# Side-chain requirements of a minibinder against a VirB8/TrbF family protein

This site on a VirB8/TrbF family protein from Enterobacteriaceae mixes exposed hydrophobic side chains with charges, amides and loop backbone. A binder must cover the nonpolar surface while compensating the polar groups it removes from water.

Target sequence: YQPDKSPAKIDDYRTAVWNFIDHIRTVTPDGELQRKSVLRTYAFLFPDDPATTKANEYLNGSKERNPFTRAKTEMVSSELISVLQQTPDTWQVDWIETTRNRDGTLKNPPVRMRALVNVYQNTNLNAKINENNDVMNPHRIFIEDFNWSKQL

Starting design, a two-helix minibinder of 67 residues: QEEEDEAYAERAFKAFRRFMKLMLRIQRAVRKALENGDNAGDAEKLYAEVNKLEAEMEDAFVELMEQ

In silico complex, binder last:
Amino acid sequence: YQPDKSPAKIDDYRTAVWNFIDHIRTVTPDGELQRKSVLRTYAFLFPDDPATTKANEYLNGSKERNPFTRAKTEMVSSELISVLQQTPDTWQVDWIETTRNRDGTLKNPPVRMRALVNVYQNTNLNAKINENNDVMNPHRIFIEDFNWSKQL
Amino acid sequence: QEEEDEAYAERAFKAFRRFMKLMLRIQRAVRKALENGDNAGDAEKLYAEVNKLEAEMEDAFVELMEQ
Repeated sequence: YQPDKSPAKIDDYRTAVWNFIDHIRTVTPDGELQRKSVLRTYAFLFPDDPATTKANEYLNGSKERNPFTRAKTEMVSSELISVLQQTPDTWQVDWIETTRNRDGTLKNPPVRMRALVNVYQNTNLNAKINENNDVMNPHRIFIEDFNWSKQL
Repeated sequence: QEEEDEAYAERAFKAFRRFMKLMLRIQRAVRKALENGDNAGDAEKLYAEVNKLEAEMEDAFVELMEQ
């Protein structure tokens, strides 16, 4: 397996951006799926980028933020609305996020969320990393920085 | 039960922190080797170390889920 060093297409960036948001926001009581969502999140993060610091803080800034801990009481899923390019390196993601209690009932009304995501392609990383990274992020598209907010 | 829930939260926090550190070590090691133009022998040693660290990451989460 070799990474594709050619310039990524628009749809490759769209897919990477949505996969990153979907995986990082996922909270599931299925421990194997939760582990996979975490690994897949980090497939799009590179050392020393602001996004990596933010992801680390969001996912494990405290015991309460840890998704394995959160999954003891809640489940979170995301439904894509849109992924739209704003500038050559900035993407806007809109999604509906639903938080449920472990019994499946809604914990809160579904929330409309928005993220602005800055991306780049690292064509210097052509070495094999591991099967998950090579399959999940073949174009070596990384999230440089992001921010998100609840709409309304 | 509350003590078990707090112990689980502590283990999850520590396992995730270990995962984050291992992931960063792997990626920095790979980047440094590629930037320095290391020969094929050094690349093989890097791959072996990466595979070992990756197995340790997986074990940390497996241990968490077995509780």

All structures and effects on binding are computed from a model of the interface, not measured. Each candidate mutates the best binder so far, called the working design, and is compared with it.

## 1. Positions 5, 8, 12 and 54

Owing to aspartate 5 to alanine, tyrosine 8 to aspartate, alanine 12 to valine and glutamate 54 to isoleucine, the complex is predicted to weaken. Position 8 stops packing against target Phe68 and Lys72, while positions 12 and 54 lose hydrogen bonds to target Asn66 and Asn130, respectively. Any of these losses could contribute.

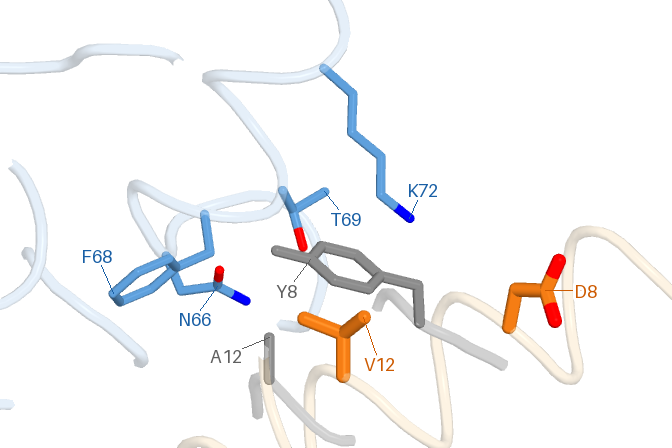
Alanine 12 to valine and tyrosine 8 to aspartate (old side chains gray, new orange), with target Asn66, Phe68, Thr69 and Lys72 in blue. These views use one predicted model apiece and draw its polar contacts as dashes; some don't hold up in repeat predictions, and the text doesn't count them.

## 2. Positions 24 and 47

Changing leucine 24 to alanine and tyrosine 47 to aspartate seems to help predicted binding, and both mutations enter the working design. The first helix gives up packing against target Pro47, and the second loses its hydrogen bond to the backbone of target Lys128. Aspartate may complement that lysine's charge, but the contacts alone do not explain the gain.

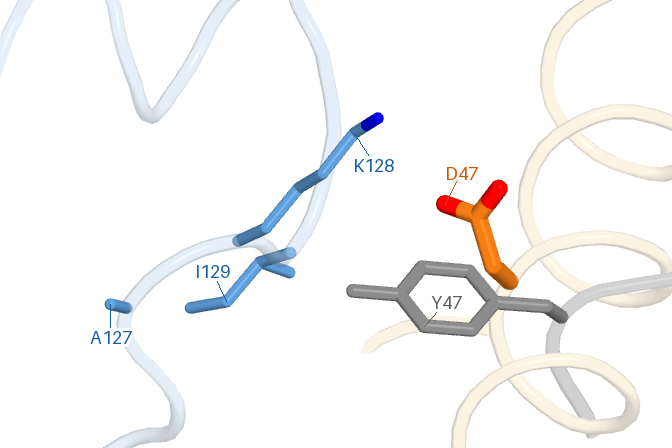
Tyrosine 47 to aspartate, beside target Ala127, Lys128 and Ile129.

## 3. Positions 9 and 58

The mutant carrying alanine 9 to valine and glutamate 58 to arginine is expected to bind far less avidly than the working design. Valine keeps contact with target Lys63 and adds Thr69. Position 58 only grazes target Arg35 in either form, but reversing its charge may introduce repulsion.

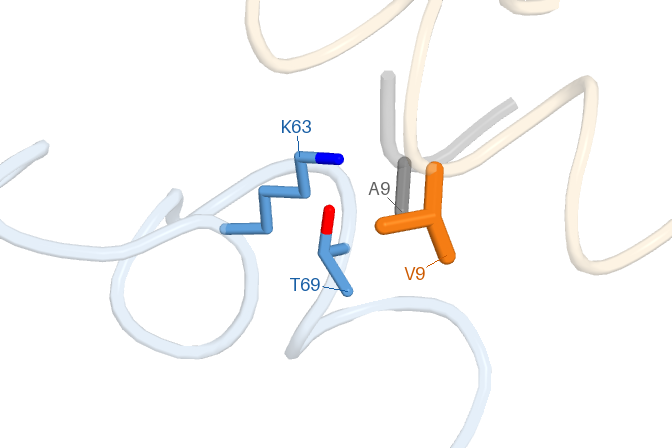
Alanine 9 to valine, with target Lys63 and Thr69.

## 4. Positions 19 and 58

In silico, phenylalanine 19 to tyrosine with glutamate 58 to glutamine should lower affinity sharply. No reliable bound arrangement emerges. Binder Phe19 ordinarily rests against target Val38, Leu39 and Tyr42, where a hydroxyl could be costly to bury, although the lost charge near target Arg35 may also matter.

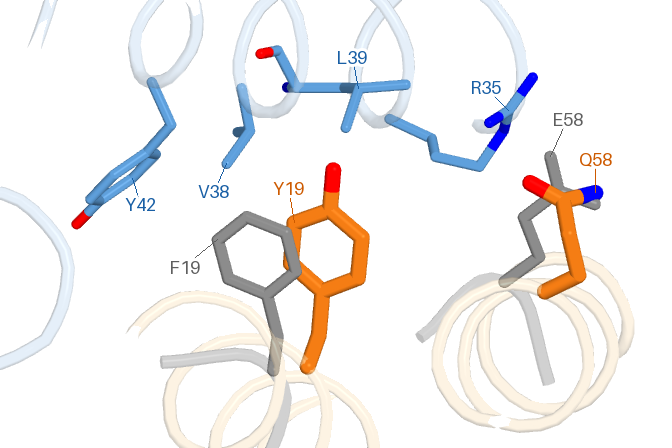
Phenylalanine 19 to tyrosine and glutamate 58 to glutamine, with target Arg35, Val38, Leu39 and Tyr42.

## 5. Positions 8 and 13

With tyrosine 8 to leucine and phenylalanine 13 to tyrosine, computed affinity comes out far behind that of the working design. Leucine loses the packing against target Phe68 and Lys72, perhaps for lack of reach. Binder Tyr13 retains target Ser62 and Lys63 but loses Asn60, and the binder shifts on the surface.

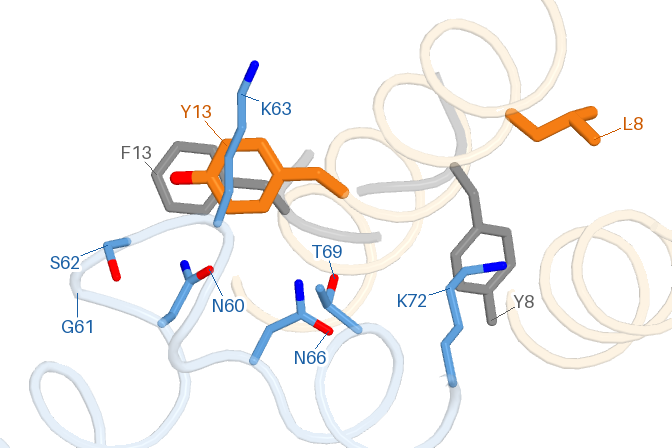
Phenylalanine 13 to tyrosine and tyrosine 8 to leucine, near target Asn60, Ser62, Lys63 and Lys72.

## 6. Positions 17 and 19

Owing to arginine 17 to proline and phenylalanine 19 to leucine, the modelled complex weakens greatly, and its geometry becomes uncertain. Binder Arg17 scarcely meets target Asn60, but a mid-helix proline may distort the backbone. Leucine also removes the ring that covers target Val38, Leu39 and Tyr42.

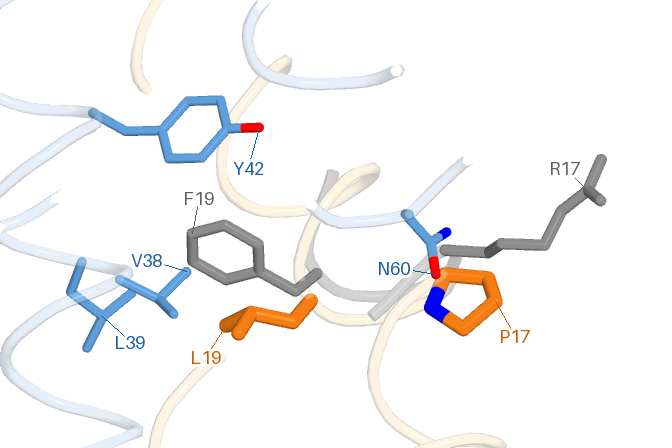
Phenylalanine 19 to leucine and arginine 17 to proline, with target Val38, Leu39, Tyr42 and Asn60.

## 7. Positions 8 and 16

Changing tyrosine 8 to leucine and phenylalanine 16 to leucine seems to hurt predicted binding severely. The binder cannot be placed reliably. In the working design its Phe16 spans target Val38, Tyr42, Leu59, Asn60 and Pro67, and its Tyr8 covers target Phe68, so replacing both rings may sacrifice too much packing.

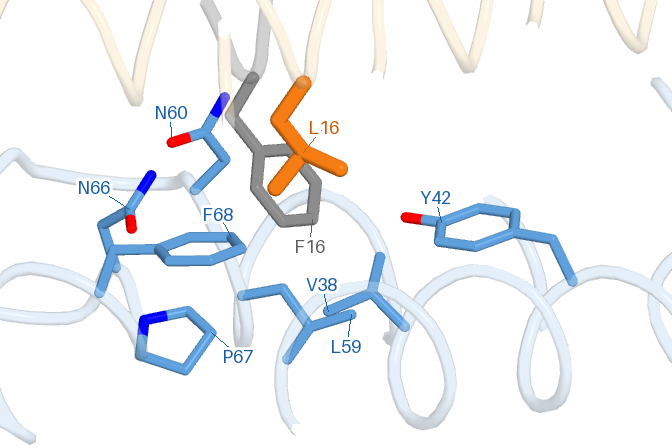
Phenylalanine 16 to leucine, among target Val38, Tyr42, Leu59, Asn60 and Pro67.

## 8. Positions 9, 16, 50 and 54

The mutant combining alanine 9 to leucine, phenylalanine 16 to valine, valine 50 to asparagine and glutamate 54 to alanine is predicted to bind much less avidly. Its placement is unresolved. Valine is short and a poorer helix former than phenylalanine, while the mutations at 50 and 54 may disturb packing against target Asn130.

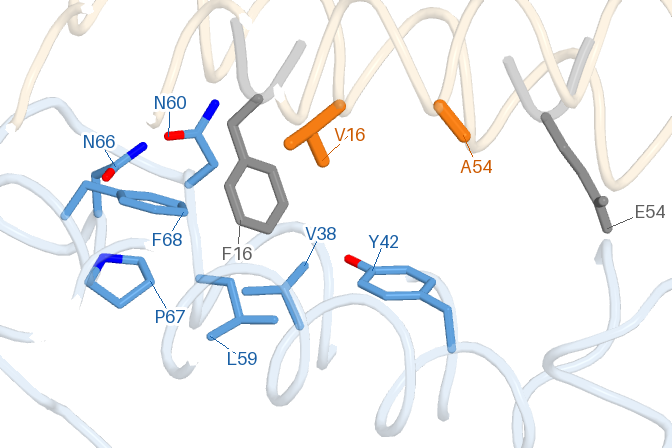
Phenylalanine 16 to valine and glutamate 54 to alanine, overlaid on the working design's pose, with target Val38, Tyr42 and Leu59.

## 9. Positions 26 and 54

In silico, isoleucine 26 to glutamine with glutamate 54 to methionine should leave affinity about the same, and neither is retained. Glutamine merely brushes target Ile129, Asn130 and Asn133. Methionine forfeits the hydrogen bond to target Asn130, which suggests that this bond is dispensable, or offset by binder Arg28 settling against target Pro47.

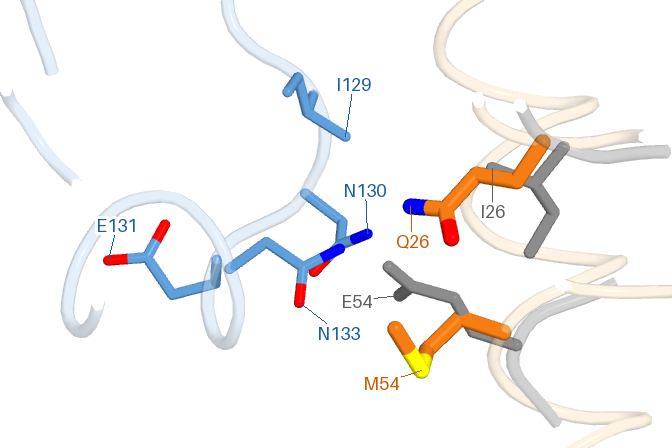
Glutamate 54 to methionine and isoleucine 26 to glutamine, near target Ile129, Asn130 and Asn133.

## 10. Positions 9, 10, 13 and 34

For alanine 9 to valine, glutamate 10 to phenylalanine, phenylalanine 13 to threonine and leucine 34 to phenylalanine, predicted affinity falls far behind that of the working design. Position 10 loses its salt bridge to target Lys63, and the small threonine fails to reproduce the ring's packing along target Asn60, Ser62 and Lys63. Both losses plausibly loosen this region.

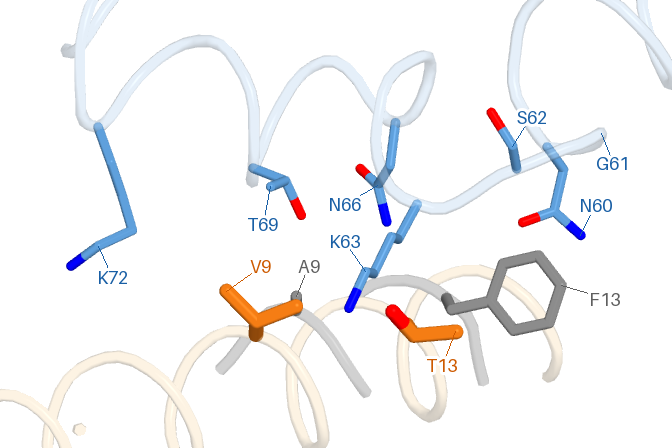
Phenylalanine 13 to threonine and alanine 9 to valine, with target Asn60, Ser62, Lys63 and Thr69.

## 11. Positions 10, 34, 47 and 54

Owing to glutamate 10 to aspartate, leucine 34 to glycine, aspartate 47 to alanine and glutamate 54 to threonine, the complex is predicted to strengthen. All four are carried forward. The shorter acid preserves the salt bridge to target Lys63, and threonine still lies against target Asn130. Positions 34 and 47 lose contact, so the gain has no evident structural explanation.

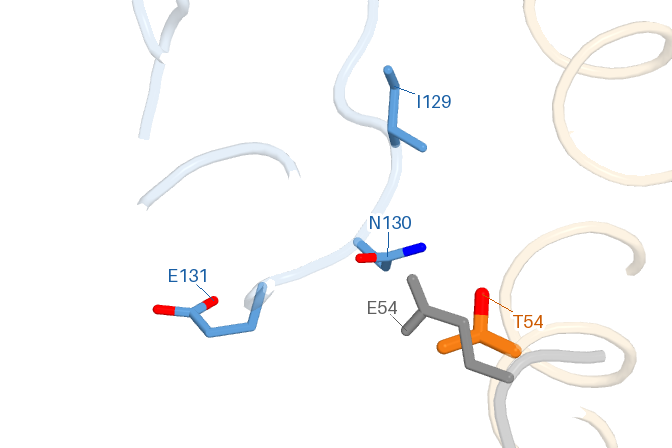
Glutamate 54 to threonine, beside target Ile129, Asn130 and Glu131.

## 12. Positions 16 and 28

Changing phenylalanine 16 to leucine and arginine 28 to methionine seems to do little to predicted binding, and the working design stands. Leucine keeps target Leu59 and Asn60 while releasing Val38, Tyr42 and Pro67, so the ring appears unnecessary here. Methionine trades a salt bridge with target Asp48 for packing against Pro47.

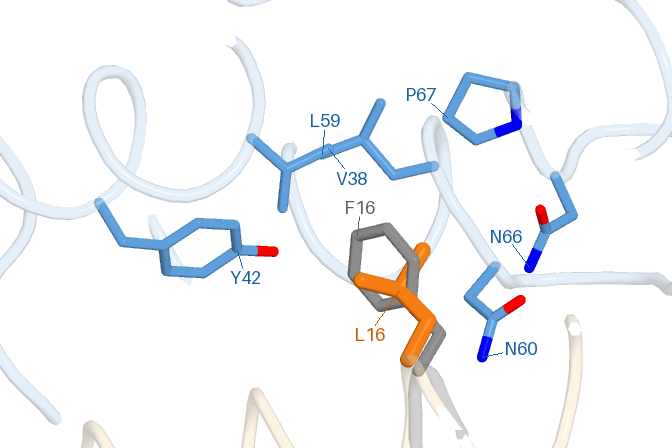
Phenylalanine 16 to leucine, with target Val38, Tyr42, Leu59 and Asn60.

## 13. Positions 8, 23, 28 and 58

The mutant bearing tyrosine 8 to arginine, methionine 23 to valine, arginine 28 to alanine and glutamate 58 to lysine is expected to bind far less avidly. No dependable binding mode is found. The replaced side chains engage target Phe68, Tyr42 and Asp48, and the new positive charges may be repelled by target Lys72 and Arg35.

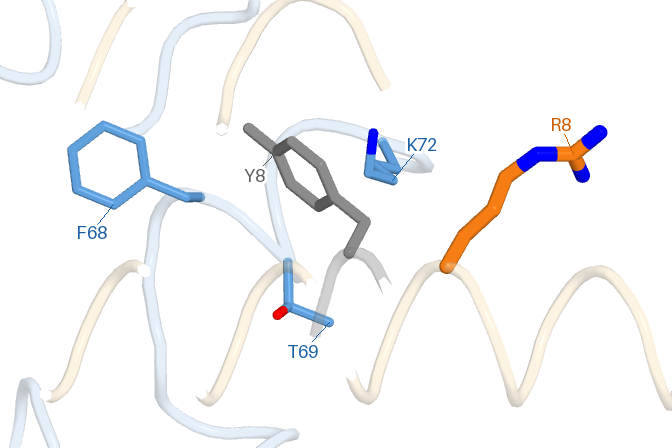
Tyrosine 8 to arginine, near target Phe68, Thr69 and Lys72.

## 14. Positions 16 and 27

In silico, phenylalanine 16 to leucine with glutamine 27 to lysine should raise affinity, and both join the working design. Leucine again contacts target Leu59 and Asn60. Lysine keeps glutamine's packing against target Phe46 and Pro47, adding hydrogen bonds to target Asn133 and the backbone of Tyr42 and Leu45. Backbone carbonyls suit its ammonium group, making lysine the likelier source of the gain, although it is never tested alone.

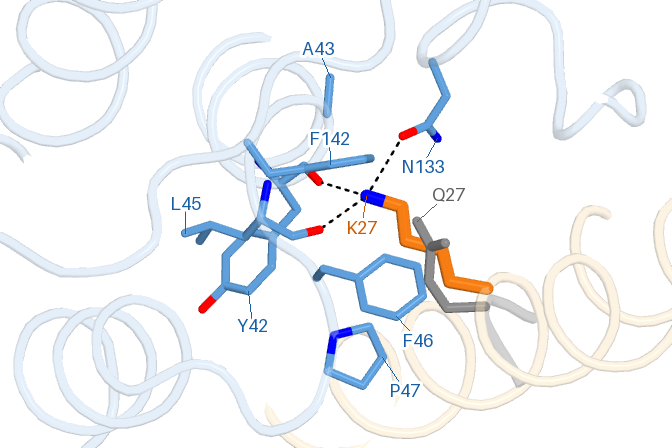
Glutamine 27 to lysine, among target Tyr42, Leu45, Phe46, Pro47 and Asn133.

## 15. Positions 13, 16, 28 and 65

With phenylalanine 13 to leucine, leucine 16 to valine, arginine 28 to methionine and methionine 65 to phenylalanine, computed affinity trails far behind that of the working design. The new contacts cannot be assigned. Smaller residues at 13 and 16 may leave gaps around target Asn60, while a rigid ring at 65 could crowd target Gly31 and Phe68.

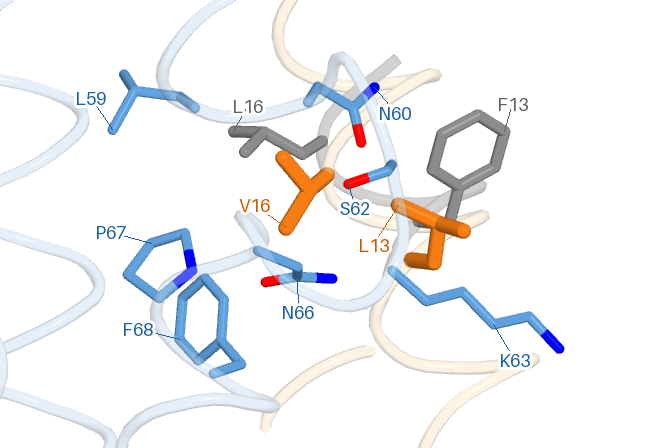
Phenylalanine 13 to leucine and leucine 16 to valine, with target Leu59, Asn60, Ser62 and Lys63.

## 16. Positions 9, 12, 50 and 57

Owing to alanine 9 to valine, alanine 12 to leucine, valine 50 to isoleucine and methionine 57 to glycine, the predicted complex weakens drastically and lacks a trustworthy orientation. Binder Ala12 sits close enough to hydrogen-bond to target Asn66 through its backbone, so leucine may not fit. Glycine could also destabilise the second helix.

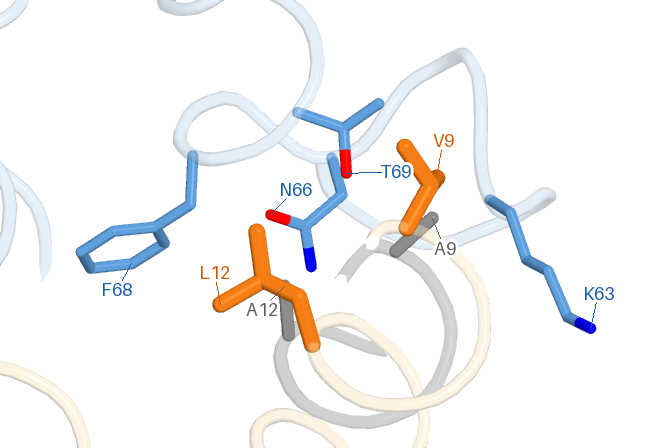
Alanine 12 to leucine and alanine 9 to valine, overlaid on the working design's pose, with target Lys63, Asn66, Phe68 and Thr69.

## Requirements of the site

The best design is candidate 14, which has a confidently modelled interface and is predicted to bind far better than the starting design. Its mutated residues are Asp10, Leu16, Ala24, Lys27, Gly34, Ala47 and Thr54.

Final sequence: QEEEDEAYADRAFKALRRFMKLMARIKRAVRKAGENGDNAGDAEKLAAEVNKLTAEMEDAFVELMEQ

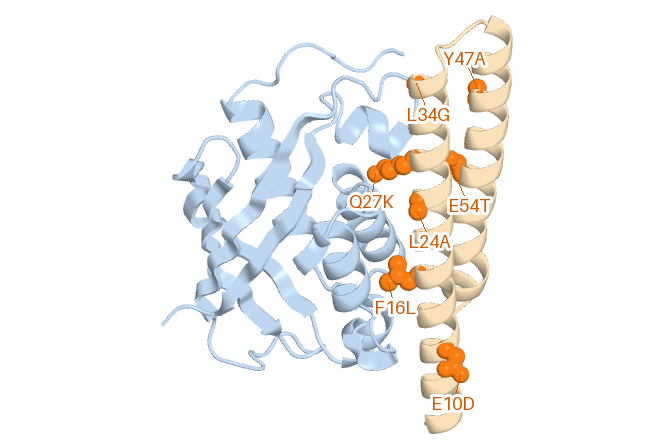
The final complex, with the target pale blue, the binder pale orange and the mutated side chains as orange spheres.

Because mutations always come in groups, preferences at single positions remain inferences. The predictions favor a first helix with three aromatic anchors: Tyr8 against target Phe68 and Lys72, Phe13 along target Asn60, Ser62 and Lys63, and Phe19 over target Val38, Leu39 and Tyr42. Binder position 16 accepts phenylalanine or leucine. They also favor an acid at 10 for target Lys63, and lysine at 27 to donate hydrogen bonds to the target backbone. On the second helix, hydrophobic Phe61, Leu64 and Met65 gather around target Phe68, whereas positions 24, 34 and 47 need no bulk.

The predictions disfavor combinations that replace the aromatic anchors, enlarge binder Ala9 or Ala12, put valine at 16, remove the acid at 58 near target Arg35, or introduce proline at 17 or glycine at 57 within the helices.